Biochemist: A binder for this site has to grip a surface of strands and loops where hydrophobic side chains lie among polar and charged ones. How does it cover the former while satisfying the latter? The target is the hypersensitive response-inducing protein from Hypoxylaceae, and the design is a helical minibinder of 70 residues.

Target: MKFSAAAVLFAAAAAAGSVAERDAVFSVSSFSAGCMRHSTQCVYHFFLSSPGAGEAKPVECSAPGPAGPNGELPEIKQGKCTDAAKSFNVAKVAEGLNFSVTSGEQTASHLIPKSQLVTSDEPNNVVQNYNGPTSFELTQ

Starting design: DERRRAFFAFVRFFFEVRKKGEESEDELDIIFDLFLGLFFVGKPVFKSERAERLFFRFHRRLLRYIRENQ

Folding the sequences together gives this model.
């Protein structure tokens, strides 16, 4: 039929049609985060890649930080990466942890919900660890 | 820099060792503190001979890990 079938074919030029991956700026892999029971220290560690950068090699990022009063994972203001142009931030929010990476003027983020932050049930030594997906995308 | 990359390798290896569950949590916590001292203060502080033995044993394992995963 006239405009309906042809419109579908040209709307399939839906190259203008947006897709979820247009929001992804960075990909995180091998994400780990946890606190030590007798150390008072926690650590974040992950690999970072840029989908549009040709995948030369992933950037590695990590930062330690002191645990909160209840063995909670800490905020990180300036996490370091093997690429000095990149840094990461972890901020506590009502819903969990807002994890973000900045590269130049770009900042992209992912919310880590509280359901992915598991605390030990041992009395007197409660520590928090990440138990969610080890890979996820960062969006703007 | 090289120190930062060595710390990252340490954290990577530390989590692999912890995941295996063959070392006690007390020993792993002692090791973690000592390596933070090495990487962020410049030298570990040994409060006992046990801590010193744990550090050097883990350090040898870390060096092997780094060599094997290059």
């Amino acid at each position: 039929m006239k405009f309906s079938a042809a419109a579908v074919l040209f709307a399939a030029a839906a190259a203008a049609g947006s897709v979820a991956e247009r929001d992804a700026v960075f990909s995180v892999s091998s994400f780990s985060a946890g606190c030590m029971r007798h150390s008072t220290q926690c650590v974040y560690h992950f690999f970072l890649s840029s989908p549009g950068a040709g995948e030369a090699k992933p950037v590695e990022c990590s930062a330690p930080g002191p645990a909160g009063p209840n063995g909670e994972l800490p905020e990180i203001k300036q996490g370091k990466c093997t690429d000095a142009a990149k840094s990461f931030n972890v901020a506590k929010v009502a819903e969990g942890l807002n994890f973000s990476v900045t590269s130049g003027e770009q900042t992209a983020s992912h919310l880590i919900p509280k359901s992915q932050l598991v605390t030990s049930d041992e009395p007197n030594n409660v520590v928090q660890n990440y138990n969610g997906p080890t890979s996820f995308e960062l969006t703007q | 820099d090289e120190r930062r990359r060595a710390f990252f390798a340490f954290v990577r290896f530390f989590f692999e060792v912890r995941k295996k569950g063959e070392e006690s949590e007390d020993e792993l916590d002692i090791i973690f503190d000592l390596f933070l001292g090495l990487f962020f203060v410049g030298k570990p502080v040994f409060k006992s001979e046990r801590a010193e033995r744990l550090f050097f044993r883990f350090h040898r394992r870390l060096l092997r890990y780094i060599r094997e995963n290059q």

Structural biologist: We can compare each mutant with the best design so far, on which it is built. The structures and binding effects, however plausible, are computed rather than measured.

Biochemist: What does Arg12Val do in the binder's first helix?

Structural biologist: Arg12 lies against the target's His45 and Phe47 and forms a salt bridge with Glu60. The mutation is predicted to destabilize the complex, and no reliable pose emerges. Valine probably lacks both the reach and the charge this spot favors.

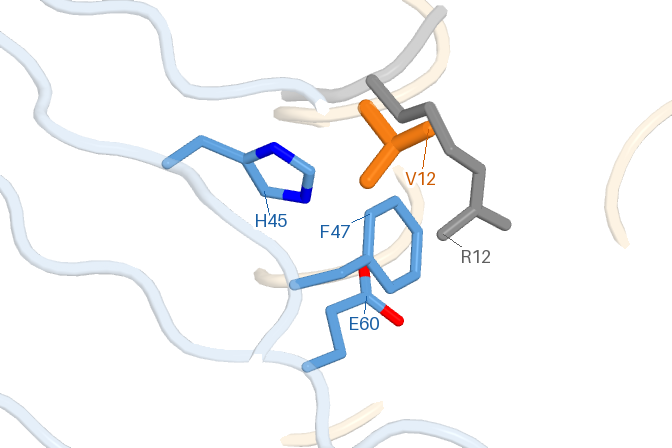
Arg12Val, with the old side chain in gray, the new one in orange, and target His45, Phe47 and Glu60 in blue. Each close-up shows one of several predicted models, with close polar atoms joined by dashes; the text follows the consensus of the predictions, so the two can differ.

Biochemist: What about Arg5Phe, Val11His, Arg12Asn and Asp29Trp together?

Structural biologist: Besides Arg12's contacts, Arg5 grazes target Thr82, Val11 meets target Val43 and His45, and Asp29 lies along target Met36, Arg37 and His38, hydrogen bonding to the loop's backbone. This mutant is a far poorer predicted binder and cannot be placed with confidence. Crowding and lost polar bonds may both matter, but no single mutation can be blamed.

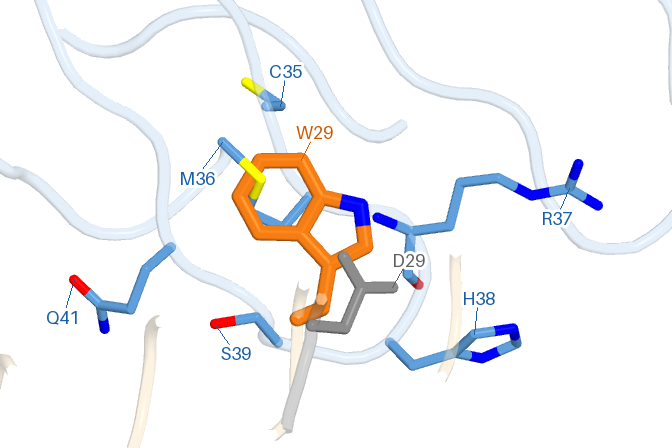
Asp29Trp, laid onto the earlier design's pose, near target Met36, Arg37, His38 and Ser39.

Biochemist: And Phe32Pro, in the second helix?

Structural biologist: Phe32 covers the target's Met36, Gln41 and Val43. Proline is predicted to be severely damaging, leaving the binding mode uncertain. It removes the ring and a backbone amide hydrogen, so it probably disturbs both the packing and the helix.

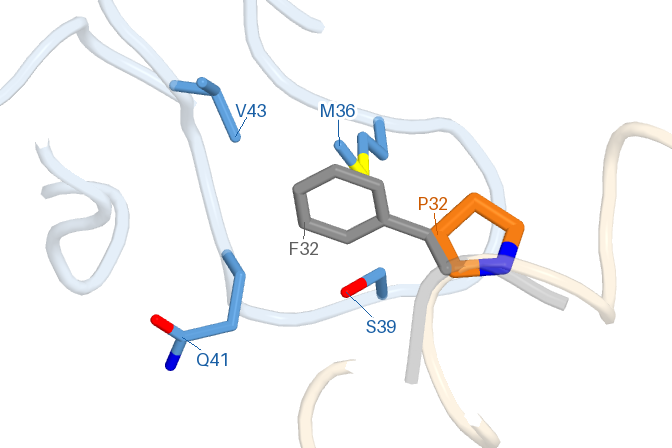
Phe32Pro beside target Met36, Gln41 and Val43.

Biochemist: How does Phe8Trp fare?

Structural biologist: Phe8, in the first helix, sits among target Glu60, Cys61, Ser62, Cys81 and Thr82. The mutant is much less likely to bind, by the model, and finds no convincing fit. Tryptophan is still aromatic, but its shape may not suit this space.

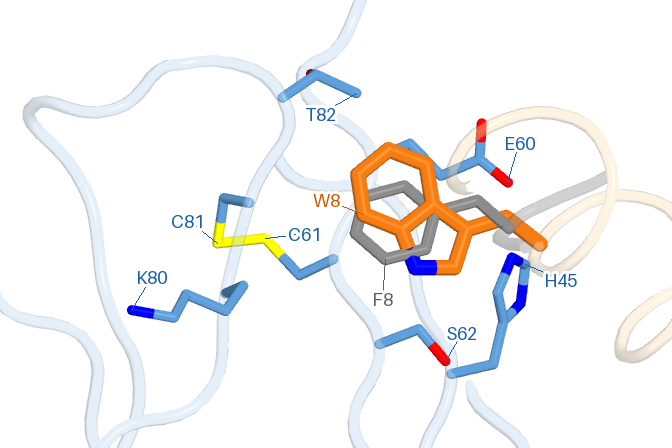
Phe8Trp among target Glu60, Cys61, Ser62, Cys81 and Thr82.

Biochemist: Suppose Arg5Gln, Phe8Ile, Arg12Lys and Asp26Gly come together.

Structural biologist: Arg5, Phe8 and Arg12 have the partners just described, and Asp26, in the second helix, brushes target His38. The combination is predicted to destabilize the complex greatly, with no dependable pose. Losing the Phe8 ring could contribute, although the effects cannot be separated.

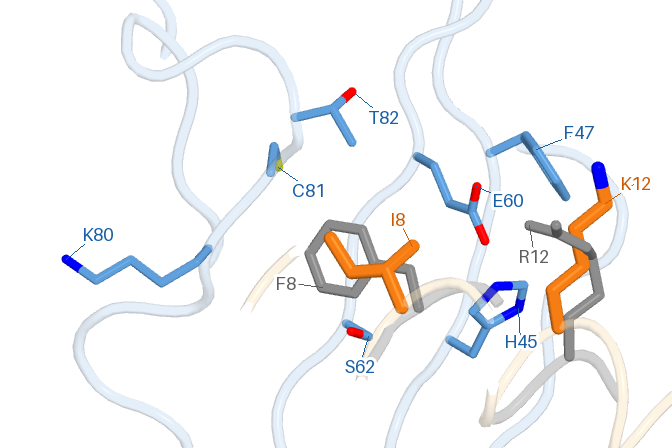
Phe8Ile and Arg12Lys near target His45, Phe47, Glu60 and Ser62.

Biochemist: What happens with Ala9His?

Structural biologist: Ala9, in the first helix, makes no lasting contact with the target. The mutant is a poorer predicted binder, and its placement is uncertain. The contacts do not explain why.

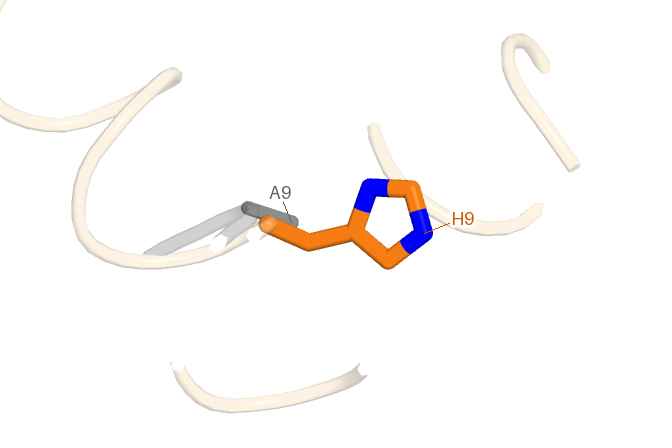
Ala9His, with no target residue close enough to be drawn.

Biochemist: And Arg12Ser?

Structural biologist: This again replaces the arginine that reaches target His45, Phe47 and Glu60. It is predicted to be damaging and yields no trustworthy pose. Polar serine and nonpolar valine both fall short, suggesting that length, charge or both matter. The starting design remains the best so far.

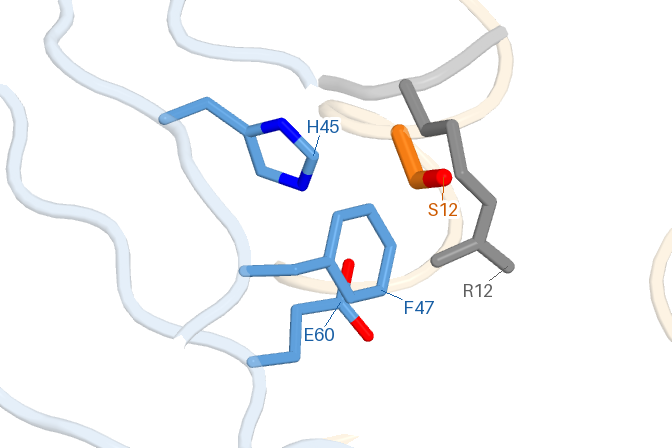
Arg12Ser beside target His45, Phe47 and Glu60.

Biochemist: What does Val11Thr do?

Structural biologist: Val11, in the first helix, rests on target Val43 and His45. The mutation is predicted to stabilize the complex and is carried forward. Threonine keeps those contacts and adds a hydrogen bond to target Ser62, so it probably helps by supplying a hydroxyl within a valine-like shape. Elsewhere, binder Phe15 gains contact with target Ala33 and His45, while binder Asp33 loses its hydrogen bond to target Ser39.

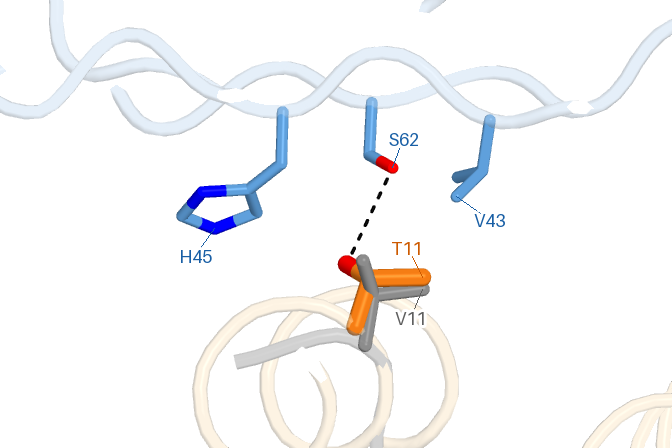
Val11Thr beside target Val43, His45 and Ser62.

Biochemist: How about Leu36Lys?

Structural biologist: Leu36, in the second helix, leans on target Gln41 and Pro64. The mutant is less likely to bind, by the model, even though lysine keeps both partners and hydrogen bonds to Gln41. That bond may not repay the cost of partly removing a charge from water.

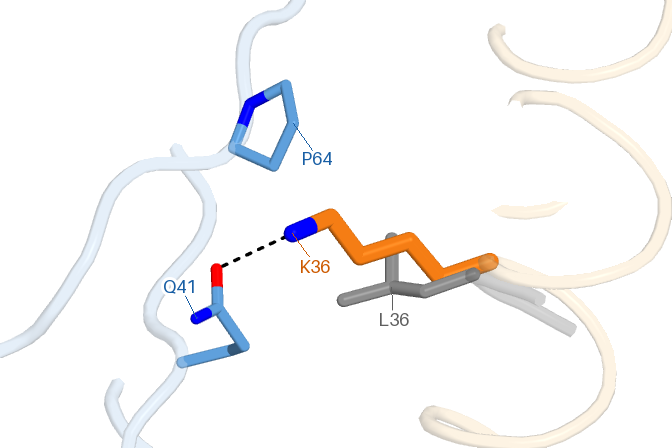
Leu36Lys beside target Gln41 and Pro64.

Biochemist: And Phe7Leu?

Structural biologist: Phe7 meets target Pro64 from the first helix. Leucine is predicted to be highly damaging, and no clear pose remains. Aromatic rings often stack well against proline, and hydrophobicity alone may be no substitute.

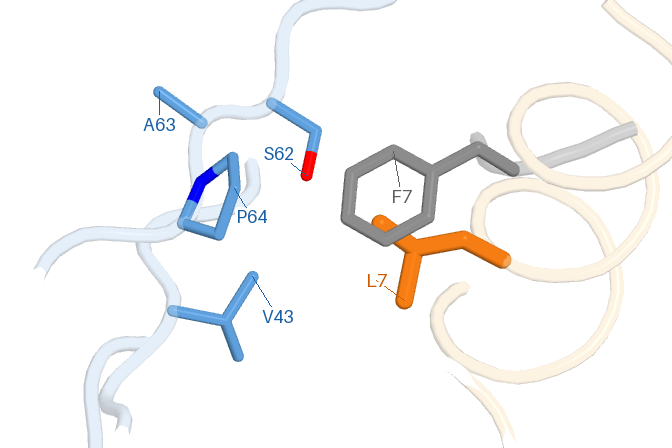
Phe7Leu near target Val43, Ser62 and Pro64.

Biochemist: What of Arg5Gln, Arg18Ser, Glu25Asn and Asn69Met as a set?

Structural biologist: In the best design so far, Arg5 skims target Thr82, Arg18 hydrogen bonds to the target's Asn129 and Cys35 backbone, and Glu25 touches target Arg37. Asn69, in the third helix, has no regular target partner. The mutant is a much poorer predicted binder, without a reliable placement. Losing Arg18's bonds is a plausible cause, but it is not isolated.

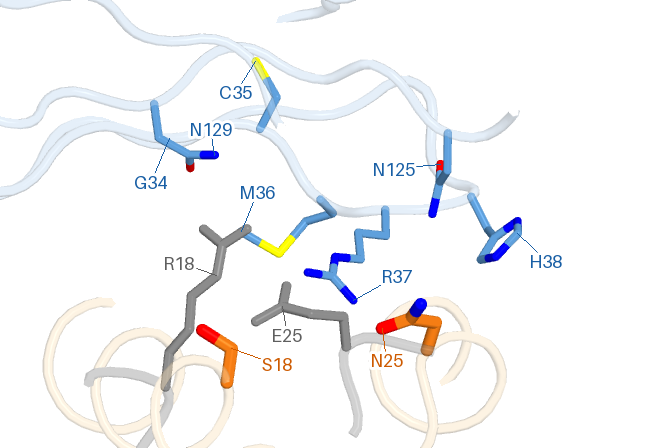
Arg18Ser and Glu25Asn near target Cys35, Arg37 and Asn129.

Biochemist: And Arg4Met, Asp33Leu, Leu38Phe and Glu52Arg as a set?

Structural biologist: Arg4, in the first helix, only grazes target Lys80 and Cys81, and Asp33, in the second, touches target Ser39. Leu38 and Glu52 make no steady target contact. The set is predicted to be advantageous, and all four mutations are kept. Met4 settles against Lys80, Leu33 still meets Ser39, and Phe38 and Arg52 stay off the interface. Removing a positive charge near Lys80 may help, though this mutant alone cannot assign credit.

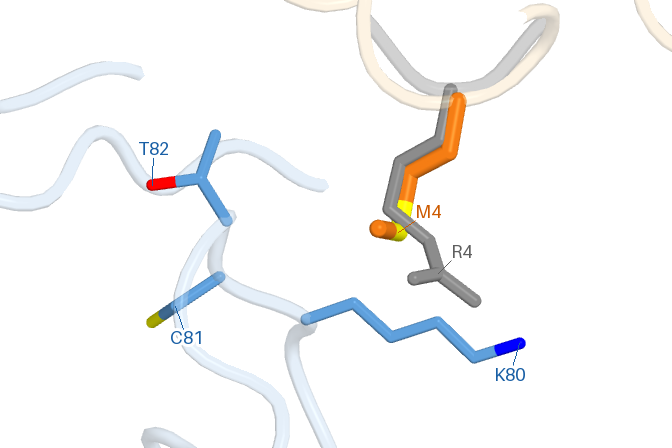
Arg4Met beside target Lys80, Cys81 and Thr82.

Biochemist: What does Arg5Gln do by itself?

Structural biologist: Arg5, in the first helix, now rests against target Thr82. The mutation is predicted to destabilize the complex. Glutamine scarcely reaches Thr82, so arginine's extra length probably provides useful packing.

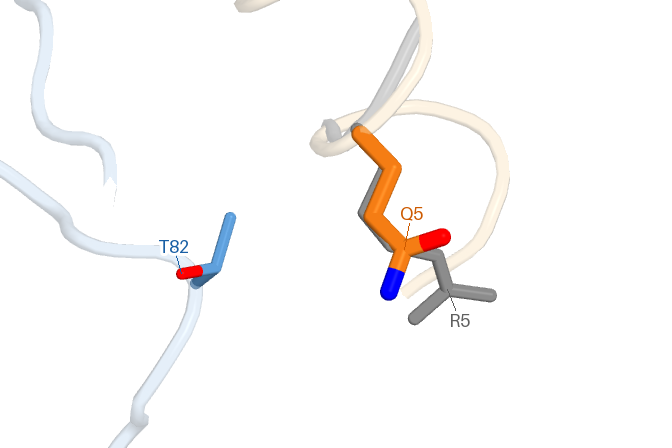
Arg5Gln beside target Thr82.

Biochemist: How does Phe8Leu compare?

Structural biologist: Here Phe8 contacts target Glu60, Ser62, Lys80, Cys81 and Thr82. By the model, the mutant is far less likely to bind and has no well-defined pose. With both larger tryptophan and smaller leucine disfavored, the site seems to select phenylalanine's size and flat shape.

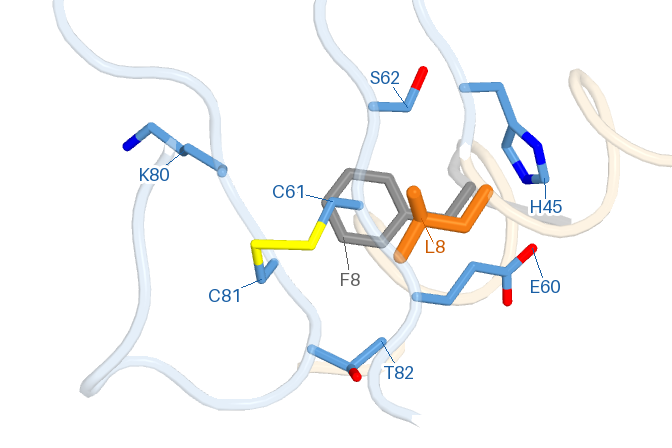
Phe8Leu among target Glu60, Ser62, Lys80, Cys81 and Thr82.

Biochemist: What if Met4Arg restores the original residue?

Structural biologist: Met4 lies against target Lys80. The reversal gives a poorer predicted binder, with arginine again only brushing Lys80 and Cys81. This isolates a contribution from methionine, which probably packs along the lysine's hydrocarbon stem without repelling its charge.

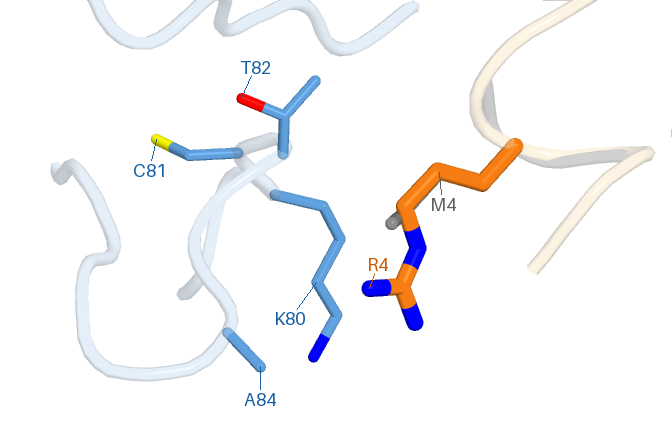
Met4Arg near target Lys80, Cys81 and Thr82.

Biochemist: And Gly37Asp?

Structural biologist: Gly37, in the second helix, has no persistent target contact. The mutant is more likely to bind, by the model, and becomes the best design so far. Asp37 has no such contact either, but binder Asp26 gains a hydrogen bond to target His38. Replacing a flexible glycine may steady the helix, an indirect effect that the contacts cannot establish.

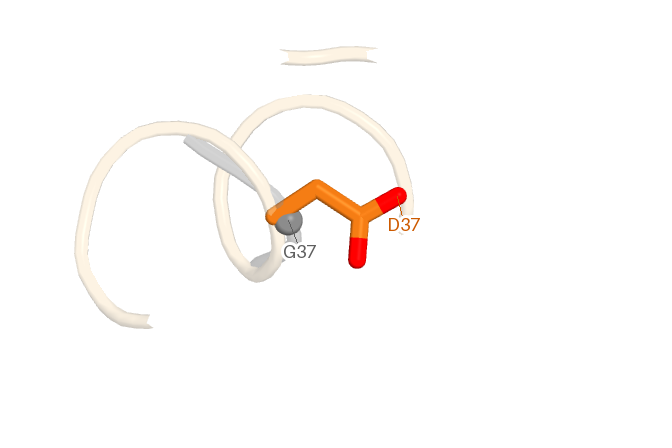
Gly37Asp, with no target residue near enough to show.

Biochemist: What about Met4Trp?

Structural biologist: This replaces the methionine on target Lys80, and it is predicted to destabilize the complex strongly. Tryptophan touches target Pro64 as well as Lys80, and binder Phe7 gains target Ser62, but binder Phe40 loses Pro64. The bulky ring may upset a better arrangement around that proline.

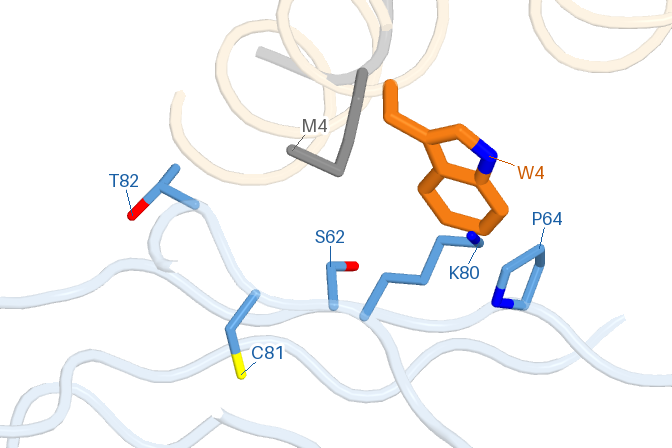
Met4Trp near target Ser62, Pro64 and Lys80.

Biochemist: How does Glu27Thr fare?

Structural biologist: Glu27, in the second helix, does not consistently touch the target. The mutant is a better predicted binder, and the mutation is retained. Threonine makes no steady target contact either, so the contacts leave this gain unexplained.

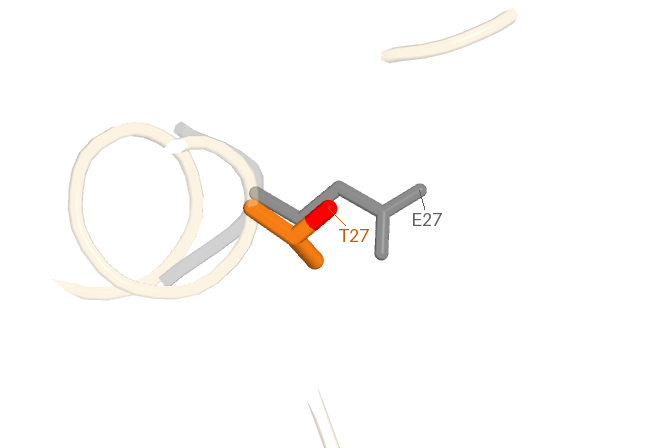
Glu27Thr, with no target residue within drawing range.

Biochemist: And Phe15Ser?

Structural biologist: Phe15, in the first helix, spans target Ser32, Ala33, Val43 and His45. Serine is predicted to be very damaging, with no credible pose. A small polar side chain presumably leaves that patch of strands uncovered.

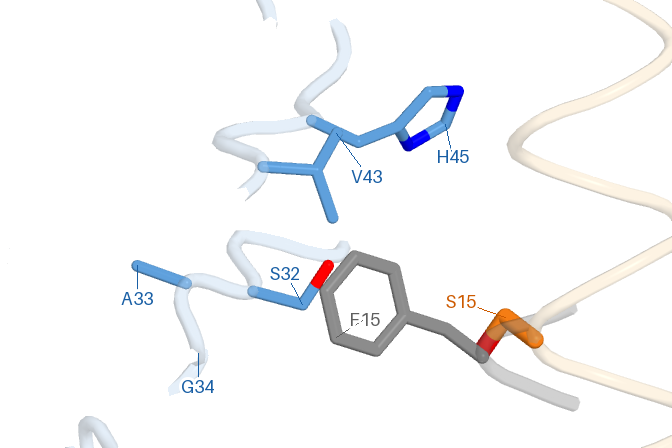
Phe15Ser beside target Ser32, Ala33, Val43 and His45.

Biochemist: Which design is best overall?

Structural biologist: The one carrying Arg4Met, Val11Thr, Glu27Thr, Asp33Leu, Gly37Asp, Leu38Phe and Glu52Arg. It is a far better predicted binder than the starting design, and its interface is modelled with confidence.

Final design: DERMRAFFAFTRFFFEVRKKGEESEDTLDIIFLLFLDFFFVGKPVFKSERARRLFFRFHRRLLRYIRENQ

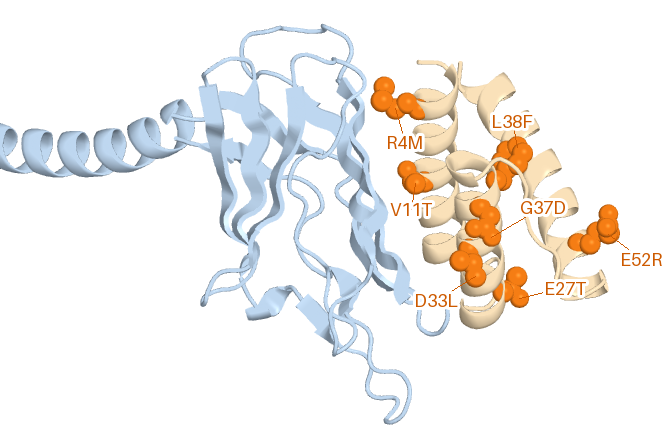
The whole final complex, with the target in pale blue, the binder in pale orange, and side chains that differ from the start as orange spheres.

Biochemist: So what does this target want from a binder?

Structural biologist: The predictions favor phenylalanines at binder positions 7, 8, 15 and 32, covering the target's strands around Pro64, Ser62, His45 and Val43. Among these rings they favor well-matched polar groups: Thr11 for target Ser62, and the long, positive Arg12 for target Glu60. Near the loop, they prefer a flexible, neutral Met4 against target Lys80 and Arg5 within reach of target Thr82. Leu36 is preferred to lysine beside target Gln41 and Pro64.

The modelled interface also has binder Phe14 on target Met36, Phe40 on target Pro64, and binder Arg18, Asp26 and Asp29 making polar bonds along the target from Cys35 to Ser39, though no mutant isolates their worth. Away from the interface, binder Thr27 and Asp37 are favored for less certain reasons.

The predictions argue against shrinking the rings at 7, 8 and 15, shortening Arg12, or placing tryptophan at 4 or 8, histidine at 9, proline at 32, or a positive charge at 4 or 36. An added contact appears to help only when its size and chemistry suit the packing around it.